# Side-chain edits in a minibinder against a bacterial thioredoxin-like protein

The target is a bacterial protein containing a thioredoxin-like fold, and the sequence used here may be one domain of it.

Target sequence: MIAWESDMAKALARGKAEQKSVLVEFFSTECIGCKQMEEITFADPAVINFISDHVIPLRIPVTNAAHTSDYRVVWTPTIITMDYYGREHQRTVGFLTAEEMVGSALLGMGKVSLDYGQFSEAVIQFNTLLNGCPDCASAPEAVYLRGVARYKTSHAPSALKDIYQQLLAQYPESEWTKRAHPFTLL

The site lies toward the target's C-terminus. Helices contribute Tyr144, Val148, Tyr151, Lys152, Pro157, Leu160, Arg179, Pro182, Phe183 and Leu185, while His155 and Leu186 sit in loops.

Starting minibinder, 94 residues: GDFDPADLNNPEFQELFRIVESFPEDDQDLAEALLHQAADKLDNSDDPEEQARIKAEYRRRFRAEFGNRFDNLFAFDKREIRRFYLALRRYRAQ

The binder meets this site mainly through helix 3, with further contacts from helices 4 and 6. Every structure and outcome here is computed, and none is measured. Each trial is compared with the reference, the best design so far, which is initially the starting sequence.

## Trial 1: Ala33Asp

Would Ala33Asp hurt the binder's grip on the target?

Prediction: Yes, it is expected to weaken binding. Binder Ala33, on helix 3, rests against target Tyr151, Pro157 and Leu186, and its backbone hydrogen-bonds to Tyr151. The aspartate variant cannot be placed reliably on the target. Burying a charge among these largely nonpolar side chains is probably costly.

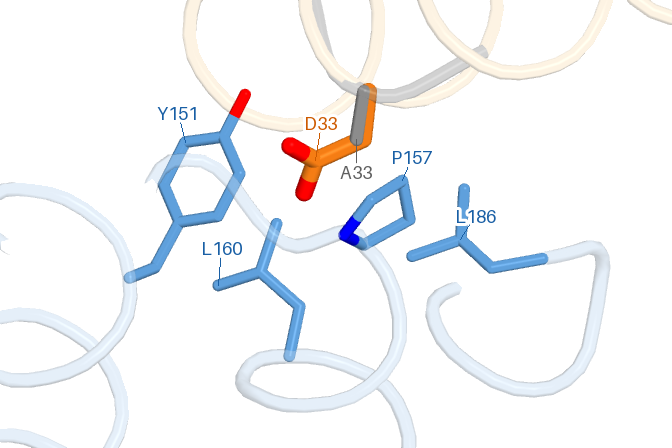
Ala33Asp laid onto the reference pose, with the old side chain gray, the new one orange, and target Tyr151, Pro157, Leu160 and Leu186 blue. These views use one predicted model apiece and draw its polar contacts as dashes; the text follows the consensus of the predictions, so the two can differ.

## Trial 2: Glu32Asn

Does Glu32Asn enhance binding to the target?

Prediction: No, it reduces predicted binding. Binder Glu32, on helix 3, hydrogen-bonds to target Tyr151 and His155. With asparagine, the binding arrangement is uncertain. A shorter, uncharged side chain may be unable to bridge both partners.

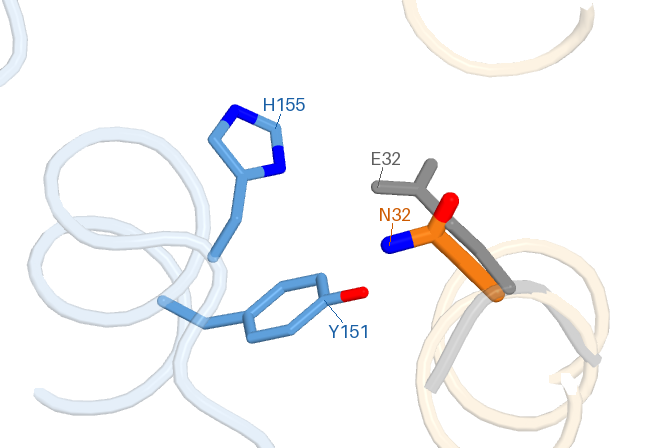
Glu32Asn overlaid on the reference pose, beside target Tyr151 and His155.

## Trial 3: Ala33Gly

Is Ala33Gly affinity-enhancing, affinity-reducing or neutral?

Prediction: Affinity-reducing in the model, with no dependable pose. Glycine removes the methyl group that faces target Tyr151, Pro157 and Leu186. It also favors helices less than alanine does, so both lost packing and a looser helix 3 could contribute.

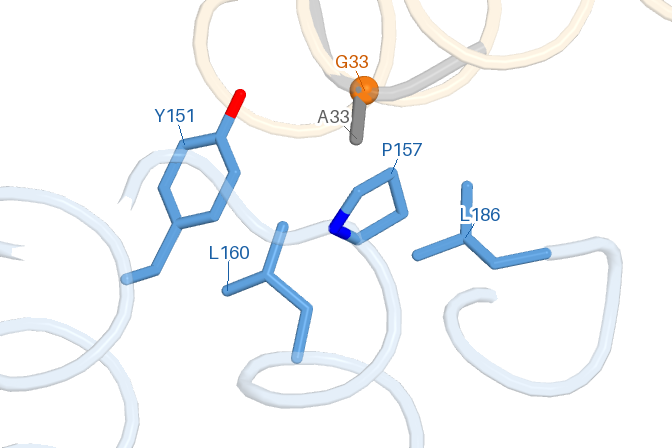
Ala33Gly placed on the reference pose, among target Tyr151, Pro157, Leu160 and Leu186.

## Trial 4: Ala33Val

Is the interaction likely to be reinforced by Ala33Val?

Prediction: No, it is likely undermined. Valine stays nonpolar, yet alanine's fit against target Tyr151, Pro157 and Leu186 gives way to an uncertain complex. Valine branches close to the backbone, which may crowd this spot and suits a helix poorly. The starting design remains the reference.

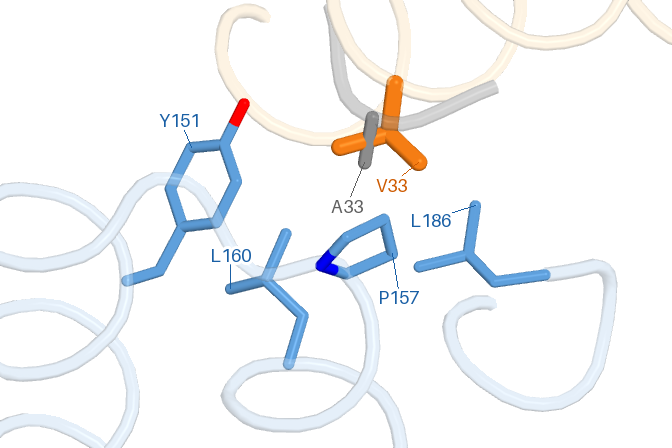
Ala33Val with target Tyr151, Pro157, Leu160 and Leu186.

## Trial 5: Arg61Phe

Would Arg61Phe loosen the binder's hold on the target?

Prediction: No, it is expected to improve it greatly. Binder Arg61, on helix 4, hydrogen-bonds to the backbone of target Leu185. Phenylalanine packs against that leucine instead, and binder Gln37 gains a contact with target Pro157. A nonpolar ring plausibly suits this hydrophobic part of the site better than a charged group. Arg61Phe is carried forward.

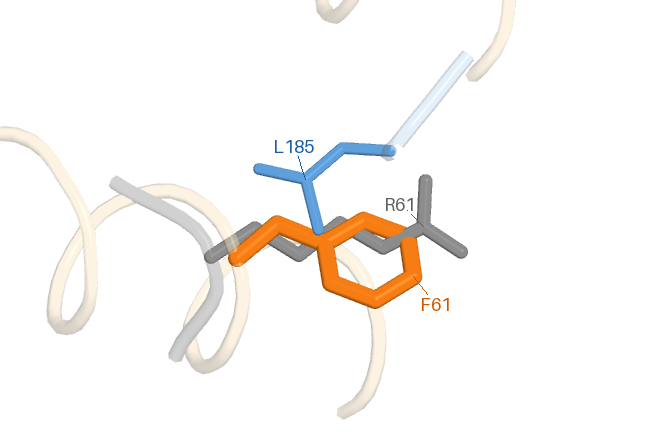
Arg61Phe beside target Leu185.

## Trial 6: Leu30Tyr

Does Leu30Tyr strengthen binding?

Prediction: No, predicted binding falls sharply. In the reference, binder Leu30 on helix 3 nestles against target Pro182, Phe183 and Leu186. The variant has no trustworthy pose, but tyrosine's bulky ring and polar hydroxyl may both be hard to accommodate in this nonpolar patch.

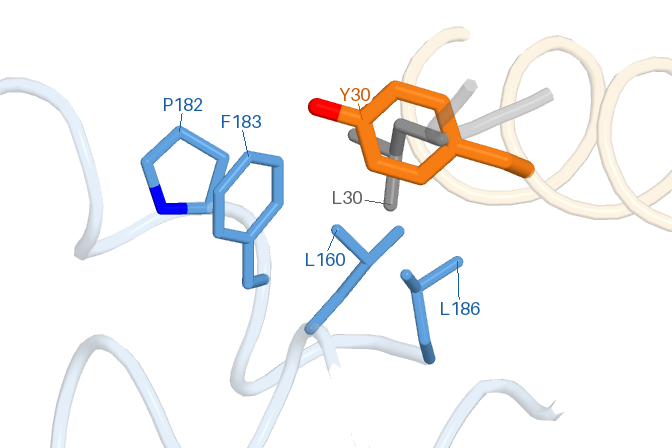
Leu30Tyr with target Leu160, Pro182, Phe183 and Leu186.

## Trial 7: Ala33Ile

Should Ala33Ile be classed as affinity-enhancing, affinity-reducing or neutral?

Prediction: Strongly affinity-reducing, as modelled. Alanine fits against target Tyr151, Pro157 and Leu186, whereas the isoleucine variant cannot be positioned with confidence. Isoleucine branches like valine and is larger still, so crowding is again a reasonable inference.

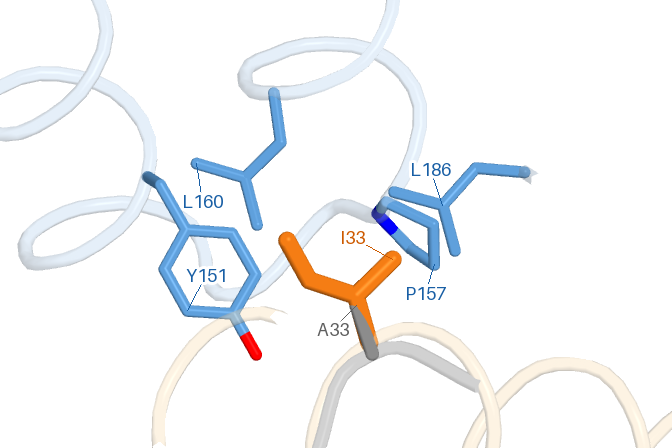
Ala33Ile laid onto the reference pose, with target Tyr151, Pro157, Leu160 and Leu186.

## Trial 8: Leu30Ala

Is Leu30Ala likely to reinforce the interaction?

Prediction: No, it is expected to undermine it severely, and no reliable complex emerges. Alanine suits a helix but is probably too short to replace leucine's packing against target Pro182, Phe183 and Leu186.

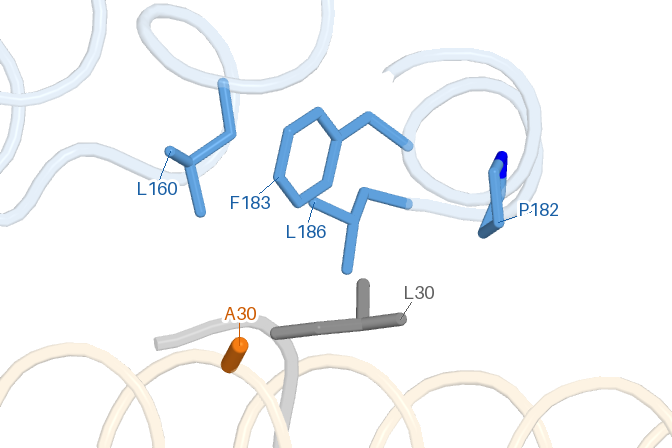
Leu30Ala with target Leu160, Pro182, Phe183 and Leu186.

## Trial 9: Glu65Arg

Would Glu65Arg hurt the binder's grip?

Prediction: No, the computed grip improves. Binder Glu65, on helix 4, lies against target Leu185, while arginine lies against Pro182. The benefit could come from the new contact or from removing a negative charge beside a nonpolar surface, and this trial cannot separate the two. Glu65Arg joins Arg61Phe in the reference.

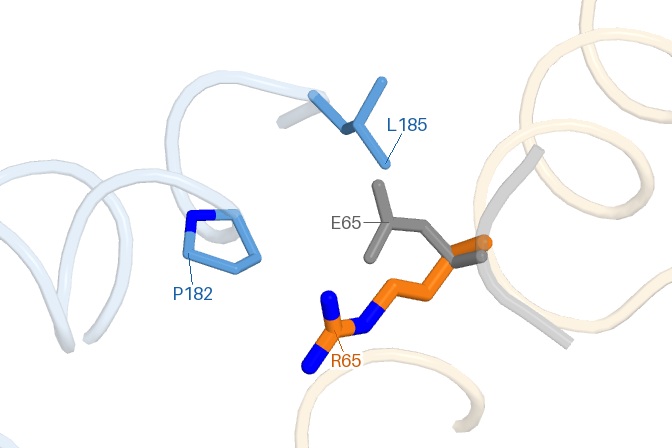
Glu65Arg near target Pro182 and Leu185.

## Trial 10: Arg89Ile

Does Arg89Ile enhance binding?

Prediction: No, predicted binding is about the same. In the reference, binder Arg89 on helix 6 both touches and hydrogen-bonds to target His155. Isoleucine keeps only the packing, which suggests that the hydrogen bond adds little. The reference retains Arg89.

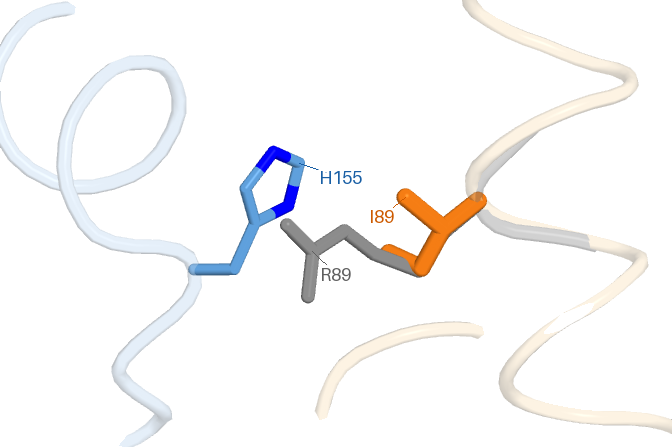
Arg89Ile beside target His155.

## Trial 11: Ala33Met

Is Ala33Met affinity-enhancing, affinity-reducing or neutral?

Prediction: Strongly affinity-reducing in the model, which leaves the pose unresolved. Methionine is flexible and unbranched, so branching alone cannot account for the results at position 33. The space between target Tyr151, Pro157 and Leu186 seems to admit little more than a methyl group.

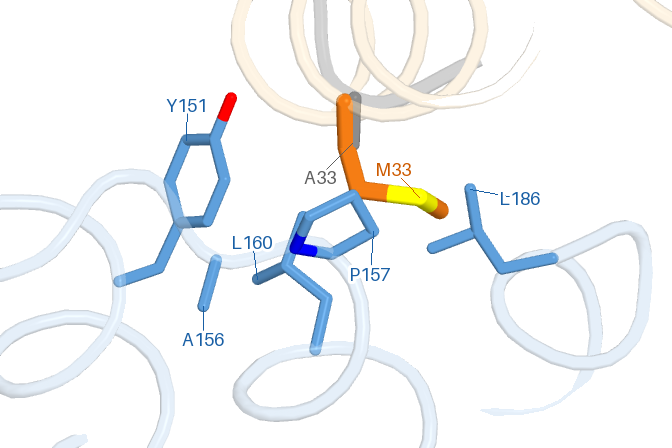
Ala33Met overlaid on the reference pose, with target Tyr151, Ala156, Pro157, Leu160 and Leu186.

## Trial 12: Leu30Phe

Is the interaction likely to be reinforced by Leu30Phe?

Prediction: No, it is likely undermined. Phenylalanine keeps leucine's contacts with target Pro182, Phe183 and Leu186 and also reaches Leu185. However, binder Asp26 loses its packing against target Tyr144, and binder Leu34 loses its own against Leu185. The larger ring appears to gain a contact at the expense of its neighbors' fit.

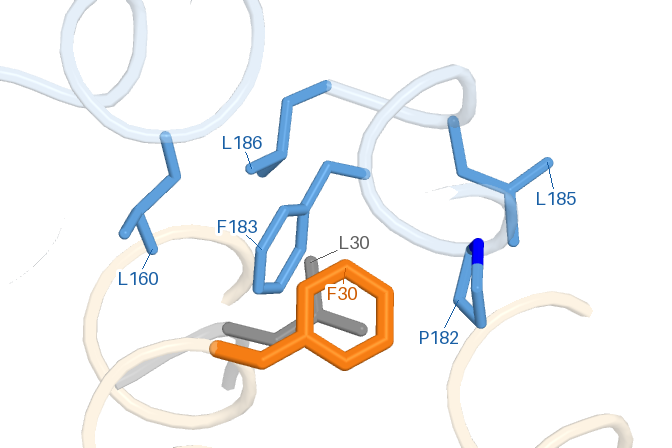
Leu30Phe with target Leu160, Pro182, Phe183, Leu185 and Leu186.

## Trial 13: Arg89Glu

Would Arg89Glu loosen the binder's hold?

Prediction: Yes, it is expected to weaken binding. Like arginine, glutamate touches and hydrogen-bonds to target His155, so the contacts do not explain the loss. Since uncharged isoleucine is tolerated, the added negative charge is a possible cause.

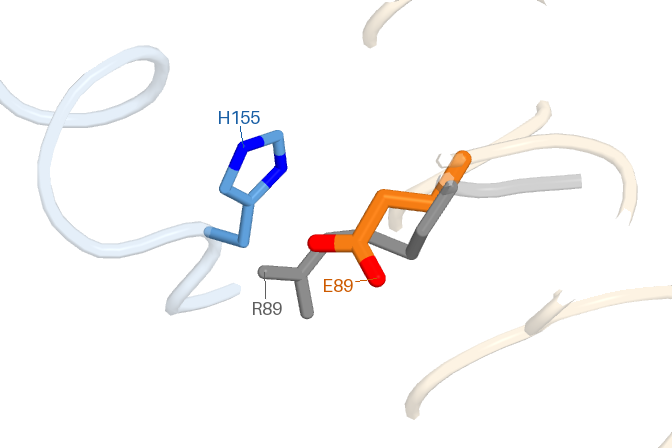
Arg89Glu beside target His155.

## Trial 14: Phe61Gln

Does Phe61Gln enhance binding?

Prediction: No, it reduces modelled binding. In the current reference, binder Phe61 only grazes target Leu185, as does glutamine. Elsewhere, binder Glu32 loses its hydrogen bond to target His155. With so little direct contact, the ring may help mainly by seating the binder's helices in a way that polar glutamine and arginine do not. Phe61 stays.

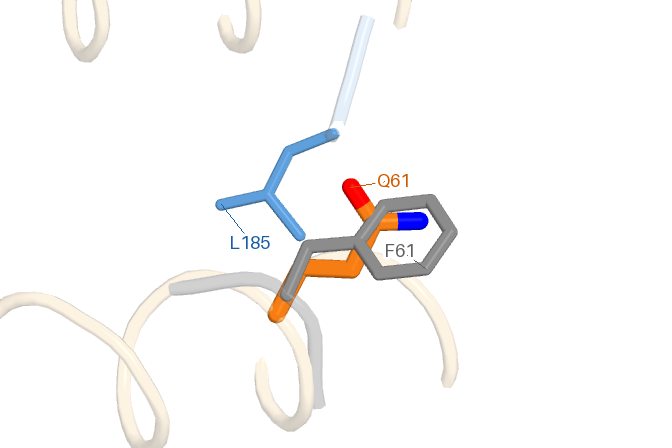
Phe61Gln near target Leu185.

## Trial 15: Arg65Pro

Should Arg65Pro be classed as affinity-enhancing, affinity-reducing or neutral?

Prediction: Roughly neutral. Arginine's contact with target Pro182 is exchanged for a proline contact with Leu185. Proline often disrupts helices, yet it shows no clear cost here. The gain from Glu65Arg may therefore owe more to removing glutamate than to adding arginine. The reference keeps Arg65.

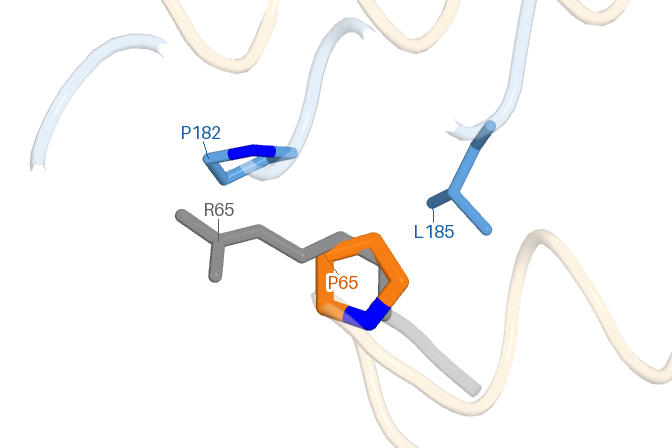
Arg65Pro near target Pro182 and Leu185.

## Trial 16: Arg89Val

Is Arg89Val likely to reinforce the interaction?

Prediction: No, it likely leaves it much as it is. Valine gives up arginine's hydrogen bond to target His155 and only brushes that residue, suggesting that close contact here is dispensable. The reference is unchanged.

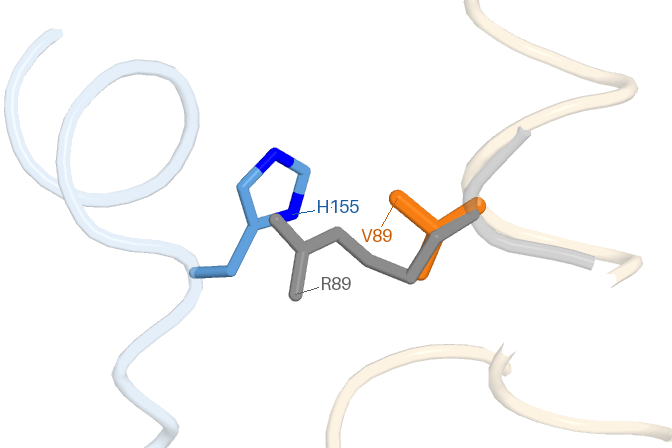
Arg89Val near target His155.

## The best design

The best design is Arg61Phe + Glu65Arg. It is predicted to bind far better than the start, and its interface is modelled with confidence.

Final sequence: GDFDPADLNNPEFQELFRIVESFPEDDQDLAEALLHQAADKLDNSDDPEEQARIKAEYRRFFRARFGNRFDNLFAFDKREIRRFYLALRRYRAQ

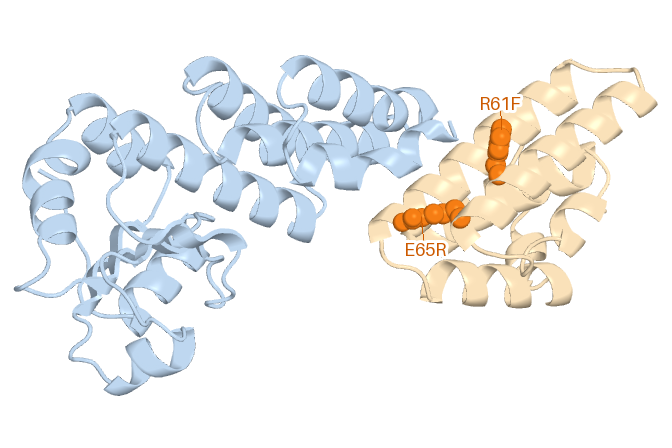
The whole final complex, with the target pale blue, the binder pale orange, and the Arg61Phe + Glu65Arg side chains as orange spheres.

## What this target wants from a binder

The predictions favor a closely fitted nonpolar center on helix 3. Position 33 wants alanine against target Tyr151, Pro157 and Leu186, since glycine, aspartate and the larger nonpolar residues tried all fare worse. Position 30 wants leucine against target Pro182, Phe183 and Leu186. Phenylalanine is worse there, and alanine and tyrosine are far worse.

Polar contacts surround this center. Glutamate is preferred to asparagine at position 32, where it bridges target Tyr151 and His155. Binder Glu25 and Asp29 form modelled salt bridges with target Lys152, and binder Asp26 with target Arg179, although no trial tests them.

On helix 4, the predictions favor phenylalanine over arginine or glutamine at position 61. Position 65 accepts arginine or proline, and position 89 on helix 6 accepts arginine, isoleucine or valine. At both of these more tolerant positions, the predictions argue against glutamate.